Minibinder variants against RNA polymerase subunit sigma-70

Target, RNA polymerase subunit sigma-70: MDLNETYDFLMQIRRKEIIIRRKETQRDELRACLLPGAIRYDRDRVQSTPTDKMADVIARVDELDREIEQLRREKASLVIEISDAIETLEDDYERTVLTEFYIARAPMTEVADAINYSVRRAYHFRKMGVTHLGEVLG

Starting binder: DWRLLFYREDIEQYVKHLAEEEPDLTAEEVYEEIVDLFGPDDPELLEIAREAAEEWERRKEARQ

A model of the two together, with the target as the first chain:
Amino acid sequence: MDLNETYDFLMQIRRKEIIIRRKETQRDELRACLLPGAIRYDRDRVQSTPTDKMADVIARVDELDREIEQLRREKASLVIEISDAIETLEDDYERTVLTEFYIARAPMTEVADAINYSVRRAYHFRKMGVTHLGEVLG
Amino acid sequence: DWRLLFYREDIEQYVKHLAEEEPDLTAEEVYEEIVDLFGPDDPELLEIAREAAEEWERRKEARQ
Repeated sequence: MDLNETYDFLMQIRRKEIIIRRKETQRDELRACLLPGAIRYDRDRVQSTPTDKMADVIARVDELDREIEQLRREKASLVIEISDAIETLEDDYERTVLTEFYIARAPMTEVADAINYSVRRAYHFRKMGVTHLGEVLG
Repeated sequence: DWRLLFYREDIEQYVKHLAEEEPDLTAEEVYEEIVDLFGPDDPELLEIAREAAEEWERRKEARQ
């Protein structure tokens, strides 16, 4: 893989997390519409249509829950695939930096602490790791 | 493009931490570091690296 393709491979987890977070936000906002306080604020206006509205909201929440669960399973498969690829690297610092940054999603300050190096050096290990991973994945 | 947006964010974070660890680097050294680390054959990445080096010089002078 060239450098760009290797970055795309490593970024799959982050891209999946963004989609998951967006759907979780949508689901949580809809769940708020089902809370007793939200419904009770409109107590006298829960008329002939509110049951249909609640059923529609419940159905959409259920659909989002299923979508989120499927996306989380896909993310777990990506974590396994990408972690297995990182573990083929010979250098321990490269493996650790790639795992912490791309899998654990730690900021580079925490990654640097994990390997007991400066942040500058941790970025260098990351670049070397990405380059070598691309060579291994071919 | 997700790739370019990520690279810009990544470079900005690197430079922020570089300022903490190596505040005395010249703008030329910062430019060379970014080019080496982020690997640009890409003209847009070279422009981002140049912008970061110019901002570095401005911040370094402002601290004075």

All structures and binding outcomes here come from computation, not from measurement.

1. F6Y+E21M scores below the starting binder, which is the template until a variant outscores it. Both swaps are in binder helix 1. F6 rests against target M11 and F101, whereas Y6 keeps M11 but trades F101 for Y7 and R14. Binder E21 hydrogen bonds to the backbone of target V119 and R120, and M21 finds no lasting partner. The neighboring salt bridge from binder E22 to target R120 also disappears. Either swap could account for the drop.

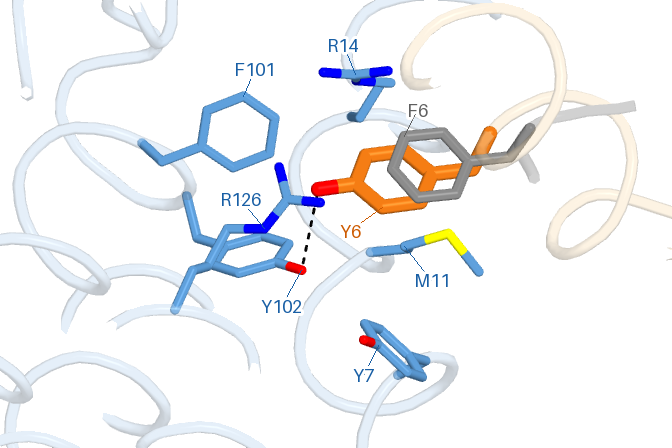
F6Y among target Y7, M11, R14, F101, Y102 and R126, with the old side chain gray, the new one orange and target residues blue. In every panel, a dashed line is a polar contact in that particular model; only those that persist from model to model count as bonds in the text.

2. With H17N+L37E, predicted affinity decreases. In binder helix 1, N17 keeps the histidine's contact with target V119, loses T109 and adds a hydrogen bond to Y123. In binder helix 2, L37 lies against target Y123 and H124, while E37 reaches only Y123. Placing a carboxylate where leucine covers these rings is plausibly costly, though the paired swaps cannot be judged separately.

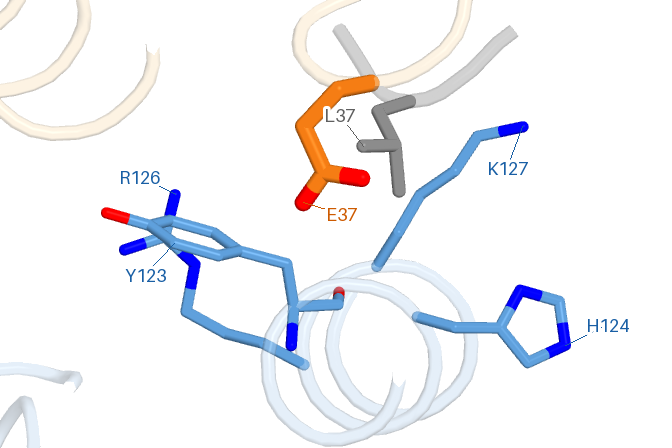
L37E with target Y123, H124, R126 and K127.

3. Y14V makes predicted binding much weaker. The tyrosine in binder helix 1 spans target R120 and Y123, and valine retains only Y123. Farther along the helix, binder H17 and L18 lose target T109 and R120, respectively, and binder E21 loses its bond to the target V119 backbone. The large ring probably supports this whole stretch, and added contacts at binder W2 and F6 do not compensate.

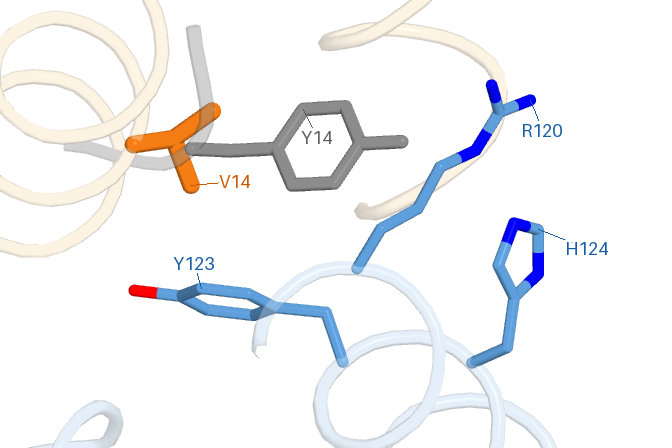
Y14V beside target R120, Y123 and H124.

4. For E20A+D36E, predicted affinity increases, and this variant becomes the template. Position 20 in binder helix 1 has no persistent target contact before or after. In helix 2, D36 makes a backbone hydrogen bond to target K127, whereas E36 only grazes target H124 and K127. Elsewhere, binder W2 and F6 gain target R15, and F6 also gains I18, while binder H17, L18 and E21 lose contacts. These mixed changes do not clearly explain the gain.

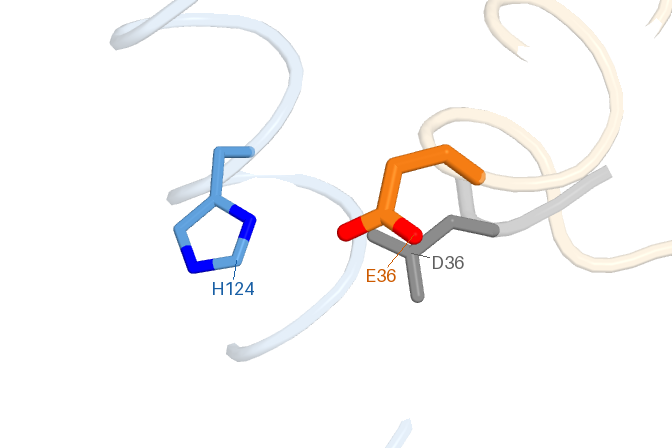
D36E shown with target H124.

5. W2Q scores below the template. At the start of binder helix 1, tryptophan lies across target R15 and I18. Glutamine hydrogen bonds to R15 but leaves I18. A broad ring covering the isoleucine and part of the arginine appears to be worth more here than the new polar bond.

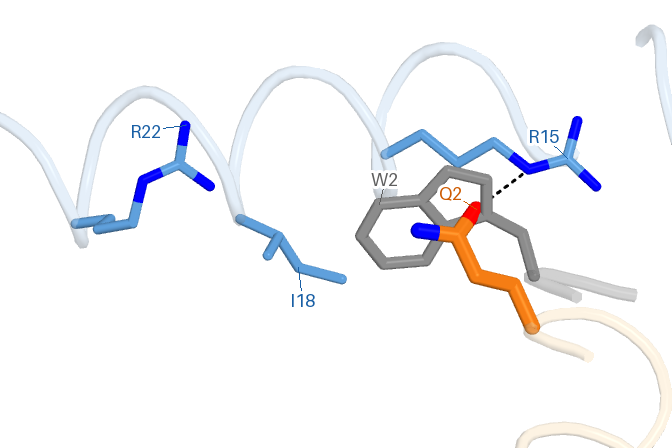
W2Q near target R15, I18 and R22.

6. F6R sharply decreases predicted affinity. In the template, binder F6 nestles among target M11, R14, R15 and I18. Arginine contacts target Y7 instead, the binder shifts position, and its W2 loses target I18 while gaining M11. A positive side chain is probably a poor match for a site made of nonpolar residues and arginines.

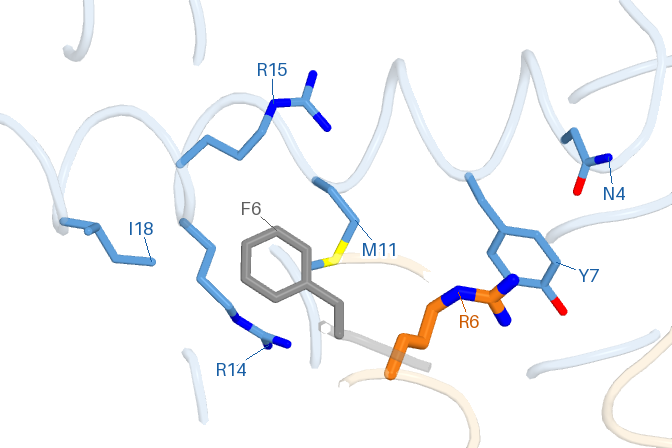
F6R amid target N4, Y7, M11, R14, R15 and I18.

7. Predicted binding is weaker with E36R. The glutamate in binder helix 2 only brushes the target, while arginine makes a backbone hydrogen bond to target K127. Binder L18 and E22 regain target R120, but the salt bridge between binder E9 and target R14 is lost. That loss, or the added positive charge near K127, may outweigh the new contacts.

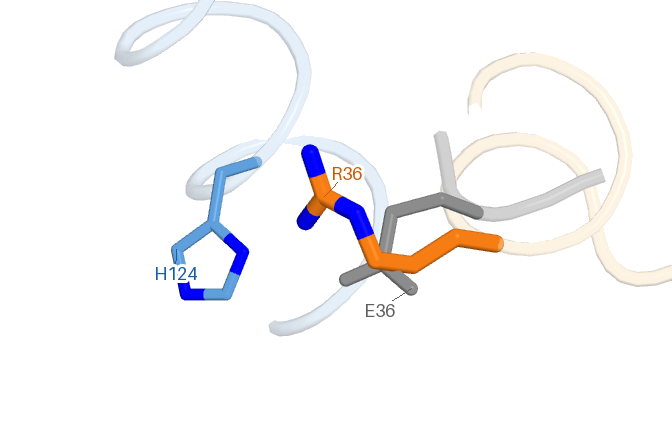
E36R alongside target H124.

8. E36D, a return to the starting residue, scores below the template. D36 recovers the backbone hydrogen bond to target K127, and binder E21 recovers its bond to target V119, but binder F6 loses target R15 and I18. Because A20 stays in place, this comparison isolates a benefit of glutamate over aspartate in this template. The effect may be indirect, through the seating of F6.

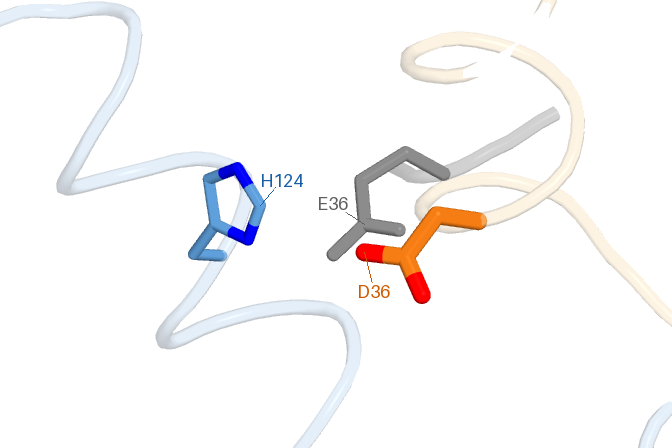
E36D with target H124 in view.

9. L45E gives stronger predicted binding and joins A20 and E36 in the template. Position 45, in binder helix 3, makes only glancing contact with target N4 as either residue. The new interaction is elsewhere, a salt bridge from binder D10 to target R14. Extra negative charge may suit this arginine-rich target face, but the local contacts do not explain the result.

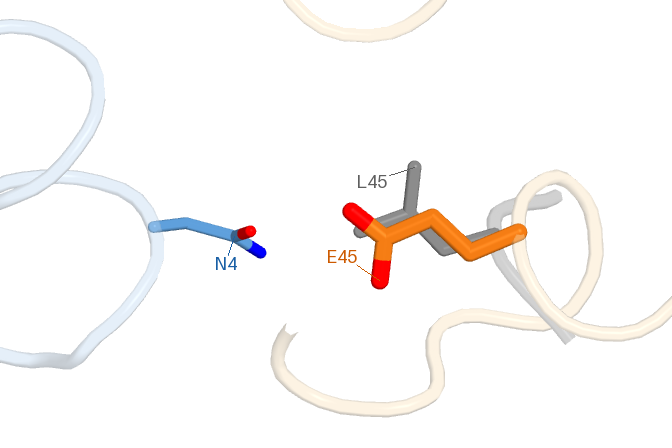
L45E next to target N4.

10. With E9R, predicted affinity decreases. E9 in binder helix 1 forms a salt bridge with target R14, and R9 has no stable target partner. Binder D10 also loses its bridge to R14, and binder F6 slips from target R14 and R15. Reversing the charge likely turns attraction into repulsion and disturbs the adjacent packing.

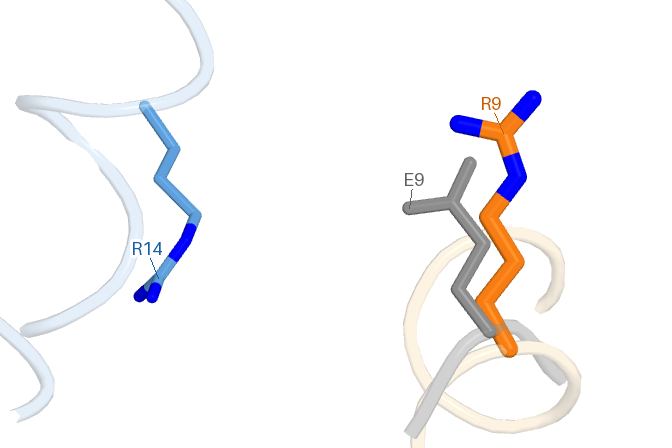
E9R together with target R14.

11. E33Q scores about level with the template and is not carried forward. In binder helix 2, E33 both lies against target R120 and forms a salt bridge with it. Glutamine, similar in shape but neutral, keeps the packing alone. The charge pairing therefore seems to add little here.

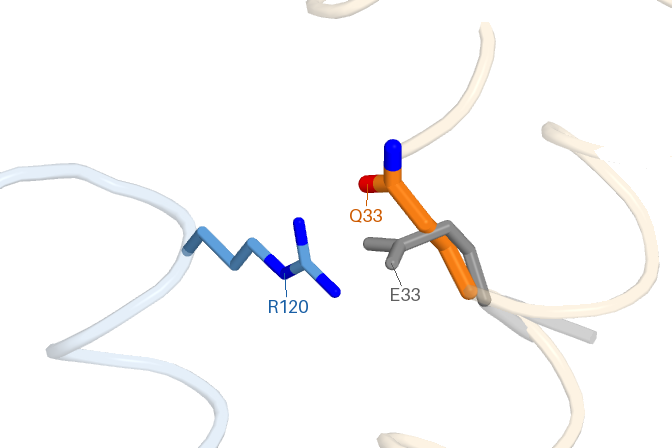
E33Q beside target R120.

12. E9K weakens predicted binding. Like arginine, lysine at this helix 1 position gives up the salt bridge to target R14 without finding another partner, and binder D10 again loses R14. A new contact between binder D41 and target L3 does not make up the difference. Both basic replacements point to a preference for an acid facing R14.

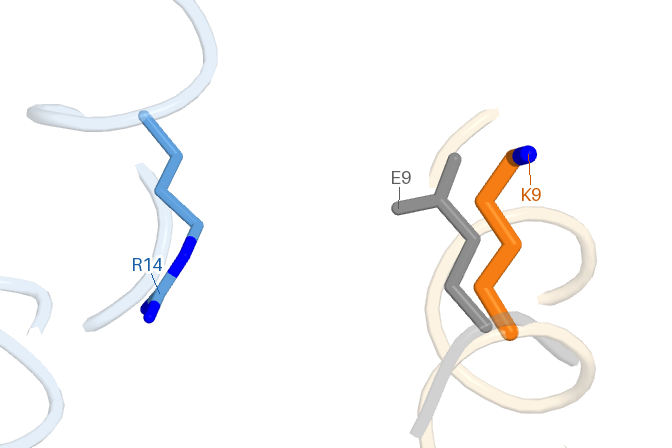
E9K shown with target R14.

13. R3N+D42S scores below the template. Binder R3, in helix 1, and D42, in a loop, each hydrogen bond to target N4. After the swaps, N3 bonds to target D8 instead and S42 has no consistent contact. The bridge from binder D10 to target R14 also goes. Releasing N4 is a plausible cost, but neither swap is tested alone.

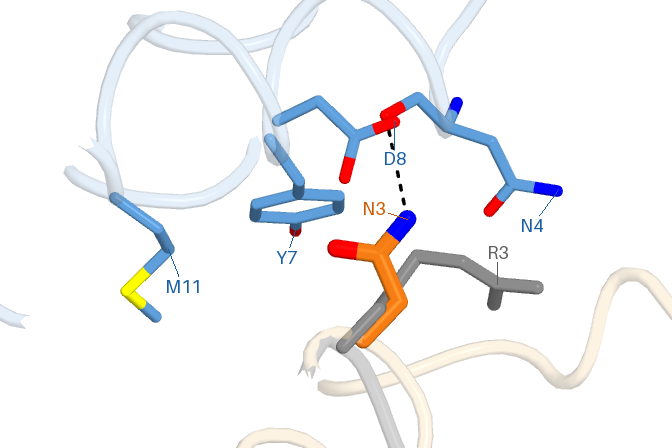
R3N among target N4, Y7, D8 and M11.

14. For Y14E+F38D, predicted affinity decreases greatly. Binder Y14 in helix 1 covers target V119, R120 and Y123, and binder F38 in helix 2 also meets Y123. Each acid forms a salt bridge with target R126, while binder D10 loses its own. E14 still touches target Y123, but D38 leaves it and makes a backbone hydrogen bond to target K127. The acids seem to compete for an arginine that is already paired, at the expense of aromatic packing.

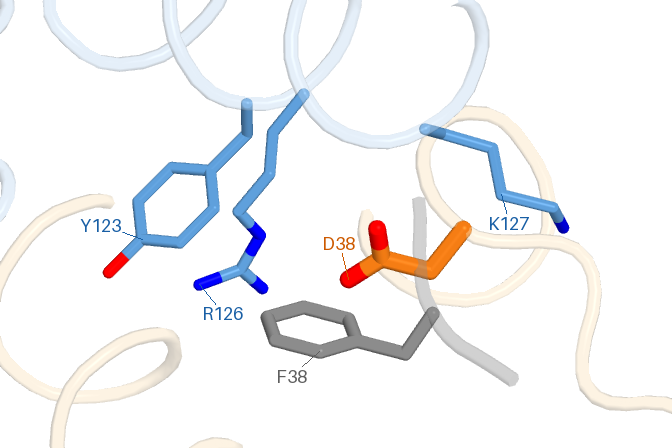
F38D with target Y123, R126 and K127.

15. F6Q scores far below the template. Glutamine leaves the site formed by target M11, R14, R15 and I18 for target Y7 and Y102, hydrogen bonding to the latter. The binder moves on the target, and its D10, E33 and E36 lose interactions with target R14, R120 and K127, respectively. As with arginine, a polar side chain seems unable to hold helix 1 where phenylalanine does.

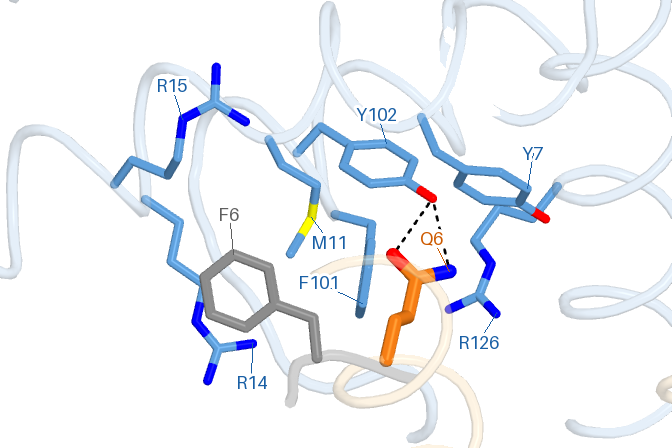
F6Q amid target Y7, M11, R14, R15, F101, Y102 and R126.

16. Predicted binding is much weaker with F6L. Leucine keeps target M11 but does not reach R14, R15 or I18, and binder D10 loses its bridge to target R14. Nonpolar character alone is apparently not enough at this helix 1 position. The site probably needs the reach and flat face of the phenyl ring.

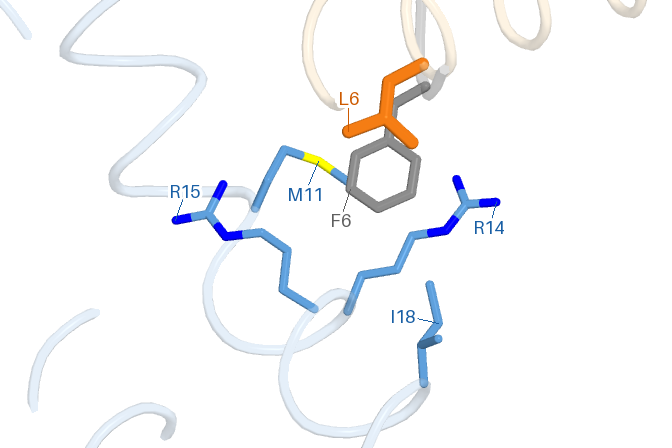
F6L near target M11, R14, R15 and I18.

17. Y14N+E33R scores far below the template. The variant cannot be placed reliably on the target, so its contacts are unknown. In the template, binder Y14 covers target V119, R120 and Y123, and binder E33 pairs with R120. Removing the ring from helix 1 while adding a positive charge to helix 2 could undermine this patch from both sides, although each swap's share is unresolved.

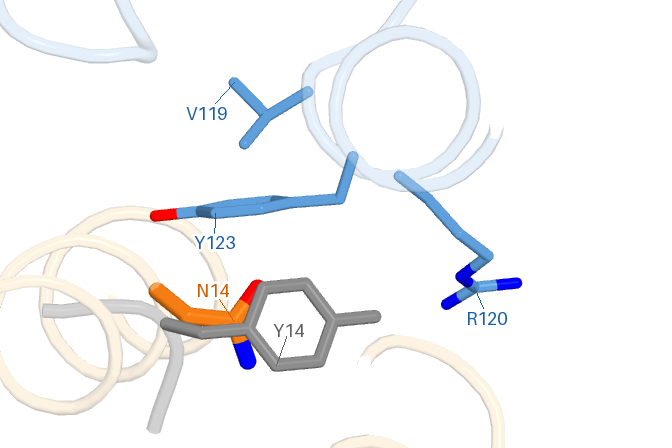
Y14N with target V119, R120 and Y123.

18. H17D increases predicted affinity, and the variant becomes the template. In binder helix 1, histidine touches only target V119, whereas aspartate contacts V119 and Y123 and hydrogen bonds to Y123. The binder settles differently: its L18 meets target R120, and its E21 gains target S118 and a bond to the V119 backbone. Binder R3 loses its packing against target N4, and binder D10 its bridge to target R14. A short carboxylate plausibly suits the tyrosine hydroxyl and the basic surroundings. N17 in variant 2 also bonds to Y123, but the accompanying L37E obscures its effect.

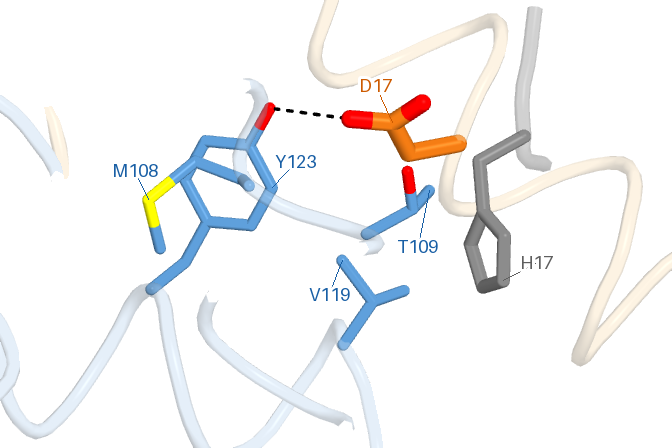
H17D among target M108, T109, V119 and Y123.

19. L5M+E36D leaves predicted affinity essentially unchanged, and the template stays. In binder helix 1, L5 has no regular target contact and M5 only skims target I18. In helix 2, E36 by now makes a backbone hydrogen bond to target K127, while D36 has marginal contact with target H124 and K127. Since E36D alone scores lower in variant 8, either M5 offsets it or the preference fades in this template.

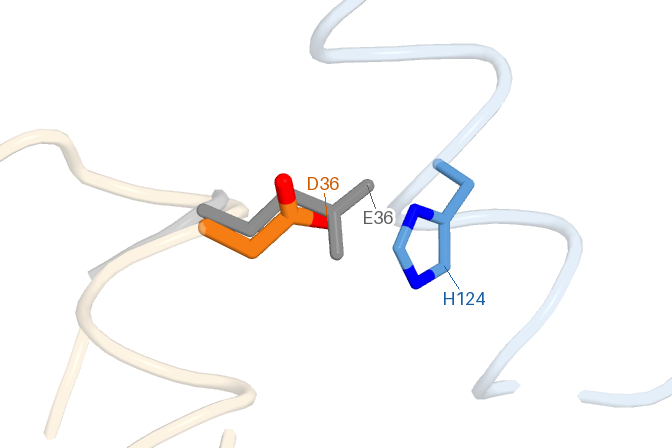
E36D next to target H124.

The best design overall is variant 18, which carries H17D+E20A+D36E+L45E and scores far above the starting binder, with a confidently predicted interface.

Final binder: DWRLLFYREDIEQYVKDLAAEEPDLTAEEVYEEIVELFGPDDPEELEIAREAAEEWERRKEARQ

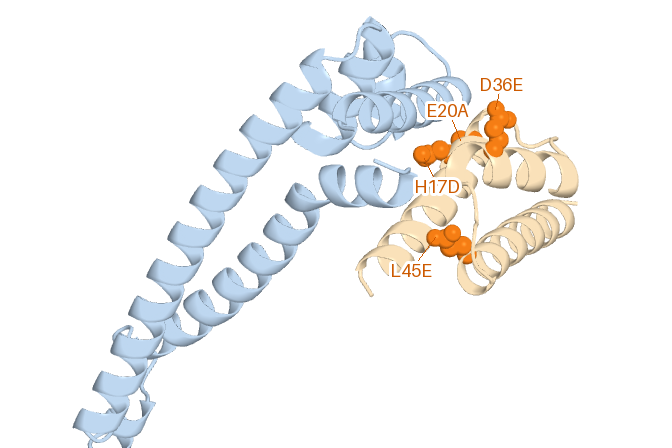
The whole final complex, with the target pale blue, the binder pale orange and the side chains that differ from the start as orange spheres.

The predictions favor a binder that sets aromatic side chains on two target patches and surrounds them with acids. At the patch formed by target M11, R14, R15 and I18, they favor phenylalanine at binder position 6, where leucine, glutamine and arginine all carry large penalties. Tryptophan at binder position 2 extends the cover over R15 and I18. Beside these rings, binder E9 pairs with target R14 and binder D10 with target R126.

At the patch around target V119, R120, Y123 and H124, the predictions favor tyrosine at binder position 14 and aspartate at 17, both meeting Y123. Binder L18, L37 and F38 add nonpolar contact, E21 hydrogen bonds to the target backbone, and E22 pairs with target R120, though none of these is tested alone. Binder position 33 accepts glutamate or glutamine. At the edge of the interface, glutamate is favored at binder position 45 and, less consistently, at 36, for reasons the direct contacts leave open.

The changes to avoid are smaller or nonaromatic replacements at binder positions 2, 6 and 14, and positive charge at 9 or 36. Negative charge improves predicted binding at selected positions, but in these variants new hydrogen bonds and salt bridges never repay the loss of an aromatic anchor.